The surface that this nanobody covered on its target, a CdiI immunity protein domain-containing protein, was largely helical, with a hydrophobic patch lying beside a stretch rich in glutamates.

Target sequence: MSIYSNIDKYIDYFSNTNREFCIIVSGYPEYEDELYNFIDEVYKSDLLKKDYRPYLESLEDSEELFNIIGTEEIIEYIDMADFETVKALLTYYVRWHRFDDEAWEWVAETGIFFKLLNRIKEIVG

Starting nanobody: QVQLVESGGGLVQAEGSLRLSCLVSGDTFSSVILGWYRQAPGKQREFVARILSSGKTRYADSVRGRFTISKDNSKKTLYLQMGSLQPEDTAVYYCRLFGFGSYWGQGTQVTVSS

Predicted starting complex, target first:
């Protein structure tokens, strides 16, 4: 199943930011199956932008973007982003797990995944 | 430009307590995600605690029940209250701000003697 055919399911999933997206088992996060399925579908899709970091660094407003420190400002930025930028941002947050295995929890709890998916749906239709 | 300055580290005996502080310079403090990490000699830096802008807190299993993360928005300061300290808690403790990029302080040494 493509992520595009499942997008409403994942939007609904991430709409509840109070959800327990993971529990800690033996010192490691165990995420819910729905979240793992979302990540897997992103990796299998054309939403995964492998050159996301150089792309984001090449943006005219990249200095402004990389200096955002508040989650509300990140959400406002996504609201105005074009499709290539949204793909790069989605990839950036999905791959943050490589540096912080609890990253998907705080990304989900702050509404960033929810906002990214809604923006994708707005653009593609 | 954001700067993070930790303080409050030192030498303490086992079962003792310390309070770490992290002063955050910048335009917004209450809307940021903040956390504490630590690195013992020869080990990877590890998560200790995180506080979201909503006030929701998260702790590593090894410190749950002994450490408390908090913040004071008026002082732009993040705190880590550490109780029941053990020699295994010996590490350099780092303050972290979770923006679009990551911002780190220089660290403060905590040494717990037996």
């Amino acid at each position: 199943m493509s992520i595009y055919s499942n997008i409403d399911k994942y939007i609904d999933y991430f709409s509840n930011t109070n959800r327990e997206f993971c529990i800690i088992v033996s010192g490691y996060p165990e995420y819910e199956d729905e979240l793992y399925n979302f990540i897997d579908e992103v990796y299998k899709s054309d939403l995964l932008k492998k050159d996301y970091r150089p792309y984001l660094e090449s943006l005219e407003d990249s200095e402004e973007l990389f200096n955002i420190i508040g989650t509300e400002e990140i959400i406002e930025y996504i609201d105005m982003a074009d499709f290539e930028t949204v793909k790069a941002l989605l990839t950036y947050y999905v791959r943050w797990h490589r540096f912080d295995d609890e990253a998907w929890e705080w990304v989900a709890e702050t509404g960033i995944f929810f906002k990214l998916l809604n923006r994708i749906k707005e653009i593609v239709g | 430009q954001v700067q993070l300055v930790e303080s409050g580290g030192g030498l303490v005996q086992a079962e003792g307590s310390l309070r770490l502080s992290c002063l955050v310079s910048g335009d917004t403090f209450s809307s940021v995600i903040l956390g504490w990490y630590r690195q013992a000699p020869g080990k990877q830096r590890e998560f200790v605690a995180r506080i979201l802008s909503s006030g929701k807190t998260r702790y590593a299993d090894s410190v749950r029940g002994r450490f408390t993360i908090s913040k004071d928005n008026s002082k732009k300061t993040l705190y880590l209250q550490m109780g029941s300290l053990q020699p295994e808690d010996t590490a350099v403790y780092y303050c972290r701000l979770f923006g679009f990029g990551s911002y780190w302080g220089q660290g403060t040494q905590v040494t717990v003697s037996s």

Residues are numbered sequentially along each chain, not by an antibody scheme. Every structure, and every gain, loss or tie, was a computational estimate rather than a measurement.

At the start, the nanobody's CDR3 lay against the hydrophobic patch, while CDR2 offered Arg50, Lys56 and Arg58 to the target's Glu102, Glu105 and Glu109. Each trial edited the reference, the best nanobody so far, and was compared with it.

In trial 1, following p.Phe100Asn + p.Ser102Val in CDR3, the complex was predicted to be far less stable. Phe100 had nestled among the target's Leu56, Leu65, Phe66, Leu89, Tyr92 and Tyr93, whereas Ser102 only grazed target Trp96. The variant could not be placed reliably. A small polar amide probably suited that greasy pocket poorly, though the edits were not separated.

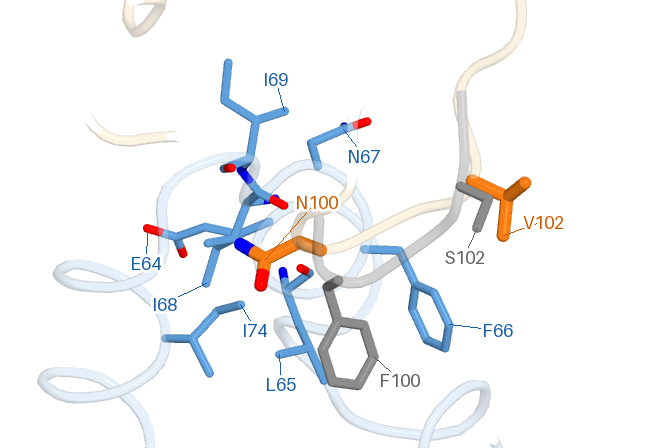
The p.Phe100Asn + p.Ser102Val variant laid onto the earlier pose near Leu65, Phe66 and Ile68, with old side chains gray, new ones orange and target residues blue. The close-ups each come from a single predicted structure, whose polar contacts are dashed; the text counts only contacts that most of the models share.

Trial 2 made p.Ser31Glu in CDR1, and predicted binding was reduced. Ser31 had brushed the target's Gly70, Thr71 and Glu72. A carboxylate there might have been repelled by Glu72, but the model was too uncertain to show it.

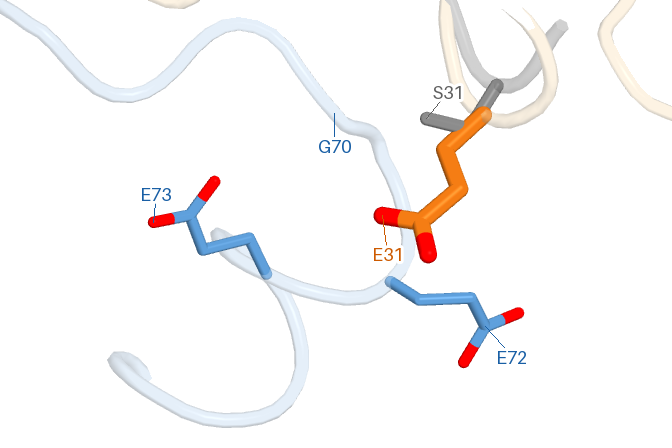
The p.Ser31Glu edit beside target Gly70, Glu72 and Glu73.

In trial 3, computed affinity following p.Ser31Lys + p.Gly101Leu turned out much lower. Gly101, in CDR3, had lain lightly against target Phe66 and Tyr92. Both edits added bulk close to the target, but without a dependable pose neither could be singled out.

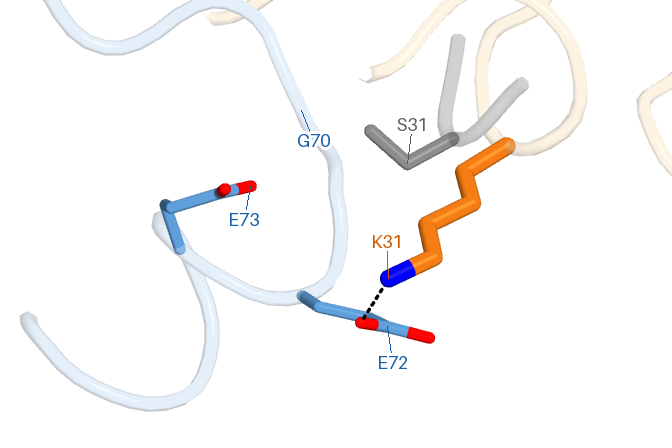
The p.Ser31Lys edit beside target Gly70, Glu72 and Glu73.

With p.Leu52Arg + p.Phe100Val in trial 4, the modelled complex was far less stable, and its geometry uncertain. Leu52, in CDR2, had only skimmed target Trp106 and Glu109. Valine was probably too short to fill the pocket that held Phe100, although the arginine may have contributed.

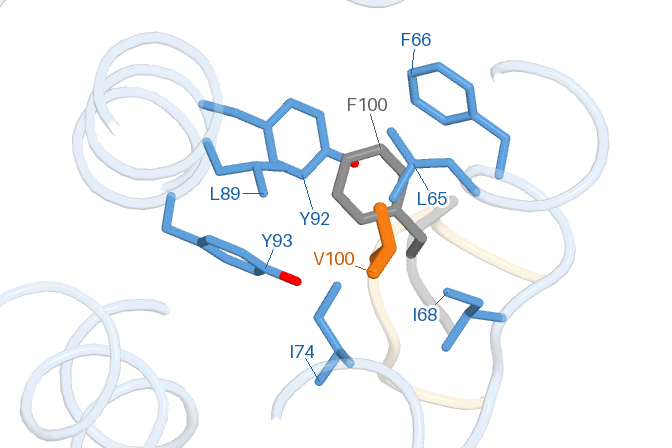
The p.Phe100Val edit among target Leu65, Phe66, Leu89, Tyr92 and Tyr93.

Following p.Gly99Asp + p.Tyr103Phe in trial 5, predicted binding was sharply reduced, with no trustworthy pose. In CDR3, Gly99 had sat near the target's Ile68, Ile69, Ile74 and Trp96, an unwelcoming place for a charge. Tyr103 had rested on target Ile69 and hydrogen-bonded to the Phe66 backbone, which a phenylalanine ring cannot do. Either change could have been costly.

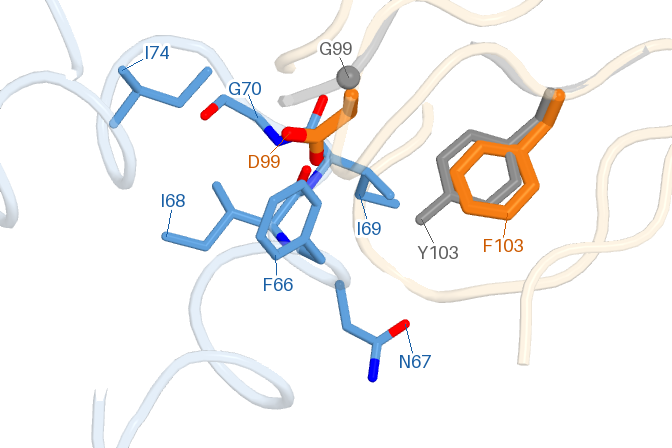
The p.Gly99Asp + p.Tyr103Phe variant laid onto the earlier pose near target Phe66, Ile68, Ile69 and Ile74.

In trial 6, expected affinity following p.Ser102Phe was lower. The serine's faint contact with target Trp96 gave way to no well-defined complex, so perhaps the ring lacked room.

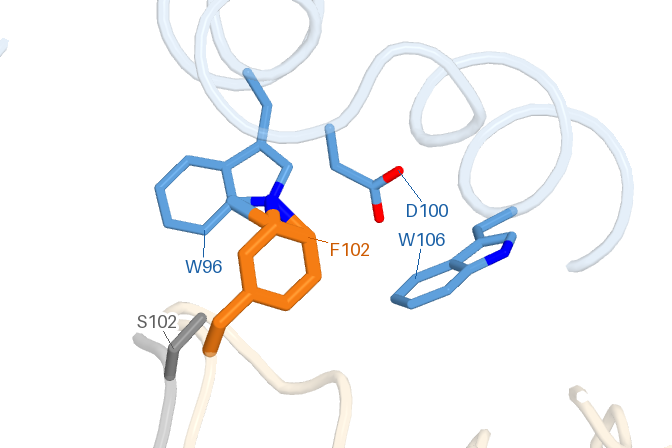
The p.Ser102Phe edit near target Trp96, Asp100 and Trp106.

Trial 7 introduced p.Val32Thr in CDR1, and the complex was predicted to be less stable. Val32 had hardly reached target Ile69, whereas threonine packed against it, and the nanobody's Thr28, Ile33 and Ser102 gained contacts too. Its Arg58, however, lost a salt bridge to target Glu102. The contacts gave no clear explanation for the net loss.

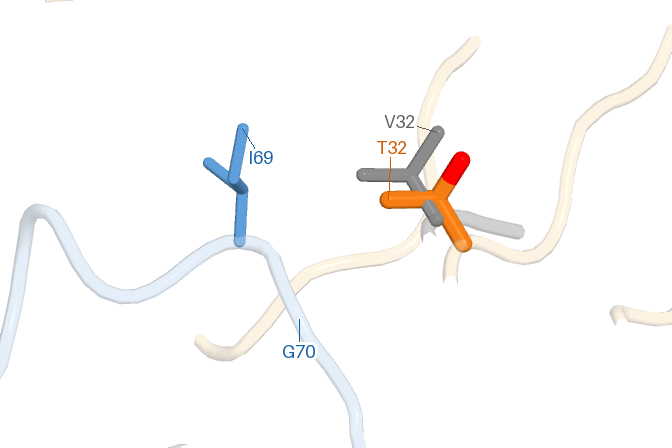
The p.Val32Thr edit beside target Ile69 and Gly70.

Following p.Ser31Val in trial 8, computed binding was greatly reduced. No reliable pose emerged, but a branched hydrophobic group may have fitted badly where serine had skirted target Gly70 to Glu72.

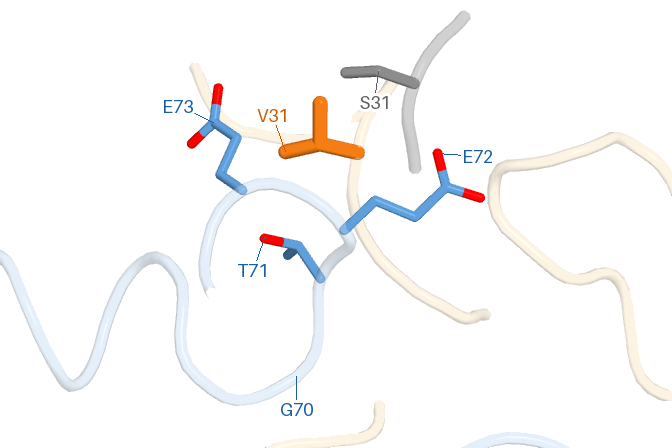
The p.Ser31Val edit beside target Gly70, Thr71, Glu72 and Glu73.

In trial 9, predicted affinity following p.Gly101Thr turned out higher. Threonine packed against target Phe66, which glycine had only grazed. The nanobody's Ser31 also gained a backbone hydrogen bond with target Thr71, and its Ile33 met target Thr110. A compact side chain plausibly filled a gap and steadied CDR3. This became the reference.

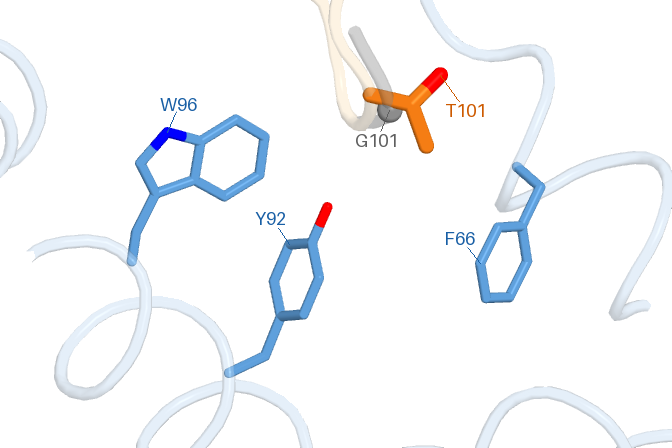
The p.Gly101Thr edit near target Phe66, Tyr92 and Trp96.

With p.Leu52Tyr in trial 10, the modelled complex was more stable. In the reference, leucine had leaned on target Glu109 alone. Tyrosine spread across Trp106, Glu109 and Thr110 and hydrogen-bonded to Glu105, its ring and hydroxyl apparently suiting this partly aromatic, partly acidic helix. The edit was carried forward.

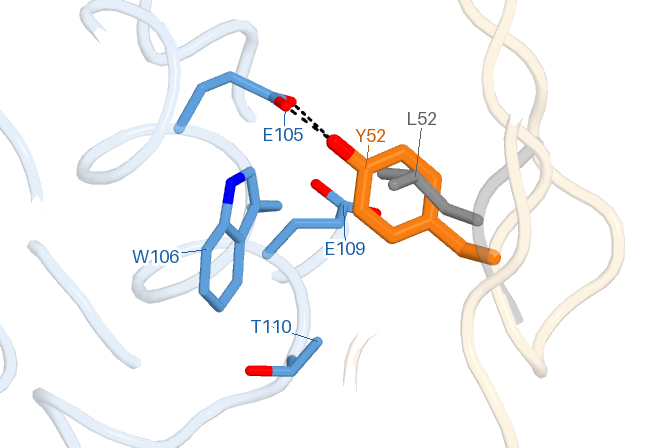
The p.Leu52Tyr edit against target Glu105, Trp106, Glu109 and Thr110.

Following p.Thr28Ser + p.Tyr103Asn in trial 11, predicted binding was strongly reduced. Ser28, in CDR1, made firmer contact with target Ile69 than threonine had, but Asn103 held no lasting contact where tyrosine had covered that same isoleucine. Loss of the ring was the likelier cause, though it was not tested alone.

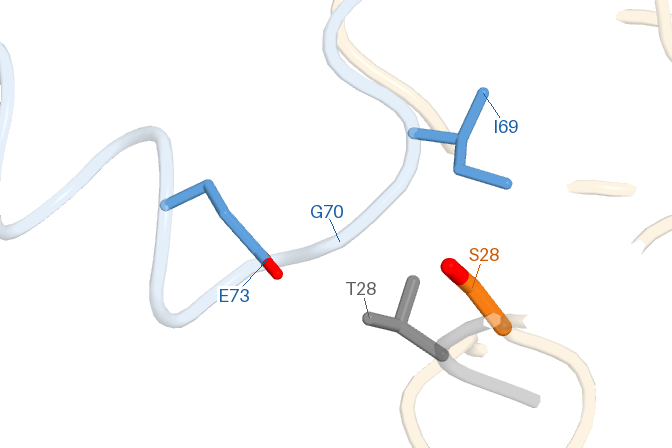
The p.Thr28Ser edit near target Ile69, Gly70 and Glu73.

In trial 12, computed affinity following p.Arg58Lys was essentially unchanged. Arginine had formed salt bridges with the target's Glu20, Glu102 and Glu105 and hydrogen-bonded to the Cys22 backbone. Lysine kept only the Glu20 bridge, suggesting that the wider network added little. The reference stayed.

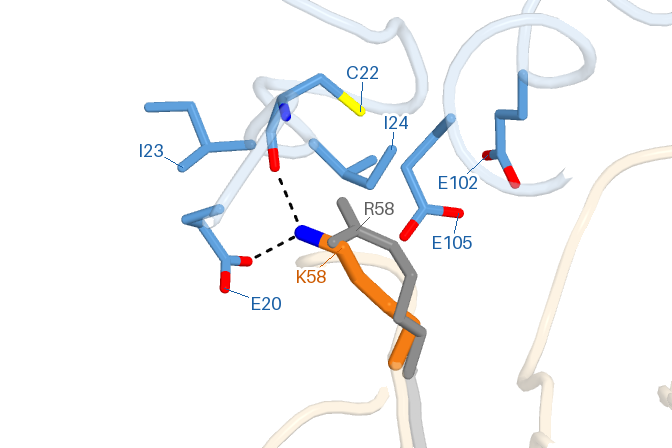
The p.Arg58Lys edit among target Glu20, Cys22, Glu102 and Glu105.

Trial 13 returned to p.Ser31Glu, and the complex was predicted to be about equally stable. Glutamate kept the backbone pairing with target Thr71 and added another hydrogen bond to it, but sat near the like charge of Glu72, while the nanobody's Arg58 lost its bridge to target Glu20. The edit was not kept, but its milder effect than in trial 2 suggested that the rest of the interface mattered.

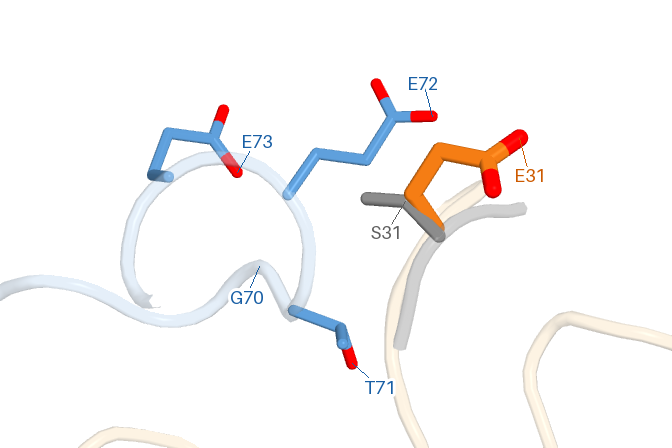
The p.Ser31Glu edit beside target Thr71, Glu72 and Glu73.

Following p.Arg58Lys + p.Phe100Leu in trial 14, modelled binding was greatly reduced. Lys58 bridged target Glu20 and Glu105. Leu100 preserved the backbone hydrogen bonds to target Ile68 and Tyr92 and most of the packing, but no longer reached Leu89. Since the lysine alone had been neutral, leucine was the probable culprit, hydrophobic but apparently too small for the pocket.

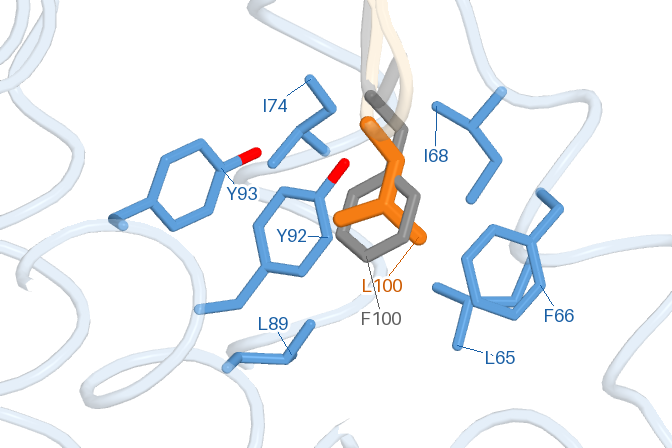
The p.Phe100Leu edit among target Leu65, Phe66, Leu89, Tyr92 and Tyr93.

In trial 15, predicted affinity following p.Ile33Val + p.Arg58Lys turned out higher. The shorter Val33, in CDR1, eased off target Thr110. Lys58 retained the Glu20 bridge, the Cys22 backbone bond and packing on Glu105, and the nanobody's Lys56 gained a hydrogen bond to the backbone of target Thr17. Given trial 12, the gain presumably came from valine or the combination, perhaps by letting CDR2 settle differently. Both edits entered the reference.

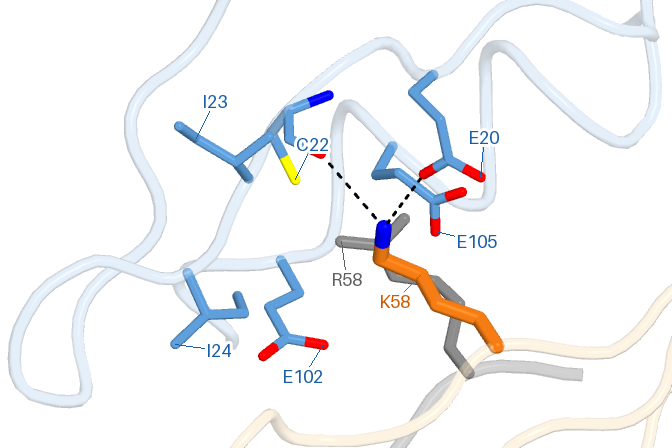
The p.Arg58Lys edit near target Glu20, Cys22 and Glu105.

With p.Phe98Tyr in trial 16, the computed complex was about as stable as before. Either CDR3 ring packed against target Trp106, and the hydroxyl found no partner on the target. Phenylalanine was retained.

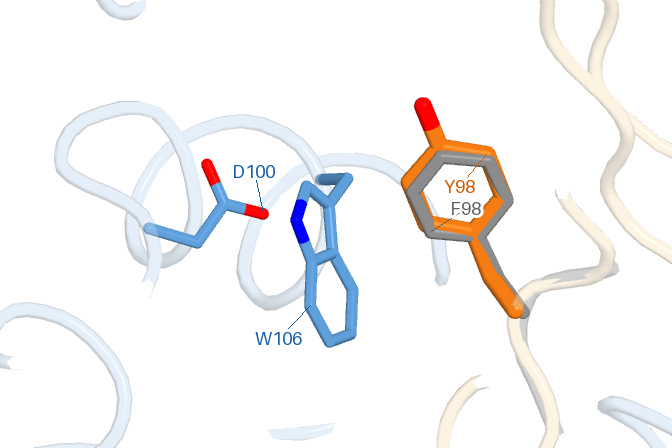
The p.Phe98Tyr edit near target Asp100 and Trp106.

Following p.Tyr52His + p.Phe100Tyr in trial 17, predicted binding was sharply reduced, and the pose was unreliable. Histidine may have fallen short of tyrosine's reach to target Glu105, or the new hydroxyl at position 100 may have been unwelcome in the hydrophobic pocket.

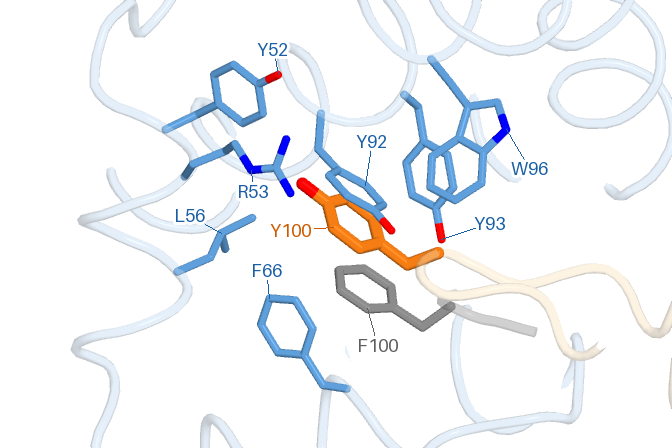
The variant carrying p.Phe100Tyr laid onto the earlier pose near target Leu56, Phe66, Tyr92 and Tyr93.

In trial 18, expected affinity following p.Arg50Asn + p.Tyr52Trp was much lower, with no credible placement. Arg50 had bridged target Glu102 and Glu105 and lain against Trp106. Asparagine removed that charge, while tryptophan traded the hydroxyl of Tyr52 for bulk, and their effects could not be disentangled.

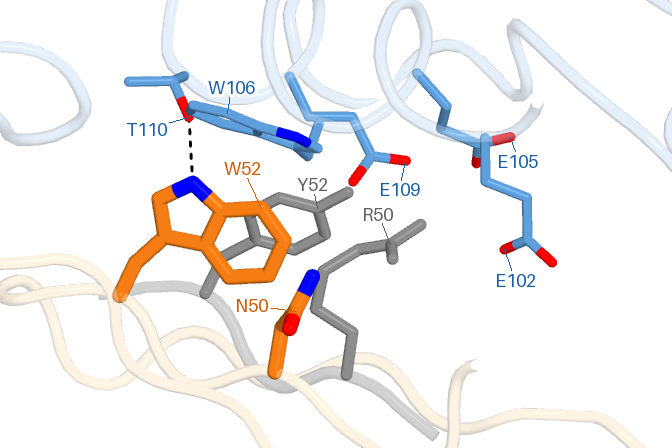
The p.Arg50Asn + p.Tyr52Trp edits near target Glu102, Glu105, Trp106 and Glu109.

With p.Thr101Gly in trial 19, the complex was predicted to be less stable. The reversion gave up packing on target Phe66 for glancing contacts with Tyr92 and Trp96. The nanobody's Tyr103 regained its hydrogen bond to the Phe66 backbone, but this apparently did not compensate, in agreement with trial 9.

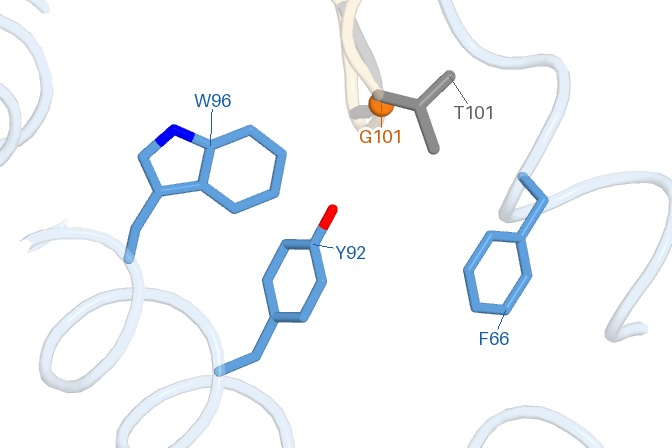
The p.Thr101Gly edit near target Phe66, Tyr92 and Trp96.

The best design overall was that of trial 15, carrying p.Ile33Val + p.Leu52Tyr + p.Arg58Lys + p.Gly101Thr. It had a confidently modelled interface and was predicted to bind far better than the starting nanobody.

Final nanobody: QVQLVESGGGLVQAEGSLRLSCLVSGDTFSSVVLGWYRQAPGKQREFVARIYSSGKTKYADSVRGRFTISKDNSKKTLYLQMGSLQPEDTAVYYCRLFGFTSYWGQGTQVTVSS

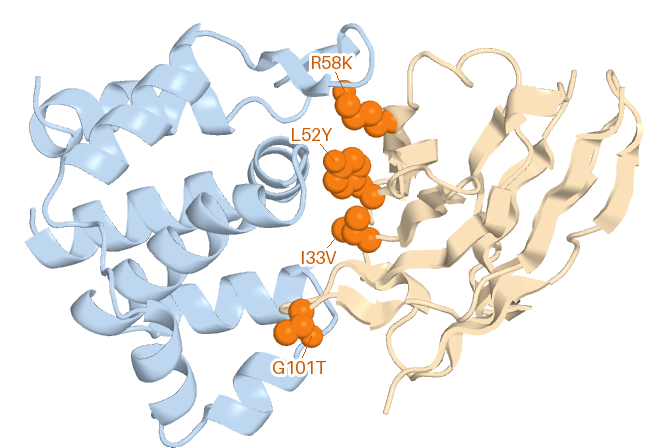
The whole final complex, with the target pale blue, the nanobody pale orange and side chains that differ from the start as orange spheres.

Against this target, the predictions favored a nanobody with phenylalanine at position 100, filling the pocket of target Leu65, Phe66, Leu89, Tyr92 and Tyr93, and a compact threonine at 101 against Phe66. They favored keeping Tyr103 over target Ile69, and accepted either phenylalanine or tyrosine at 98 against Trp106. On the acidic side, the preferred nanobody had Tyr52 for both packing and hydrogen bonding, positive charges at 50, 56 and 58, and valine at 33 alongside Lys58.

Every variant that replaced the nanobody's Phe100, Tyr103 or Arg50, or put a charge at 99, was predicted to bind far worse, although each carried a second edit. Single edits argued against glycine at 101, phenylalanine at 102, threonine at 32 and valine at 31, where nothing tried improved on serine.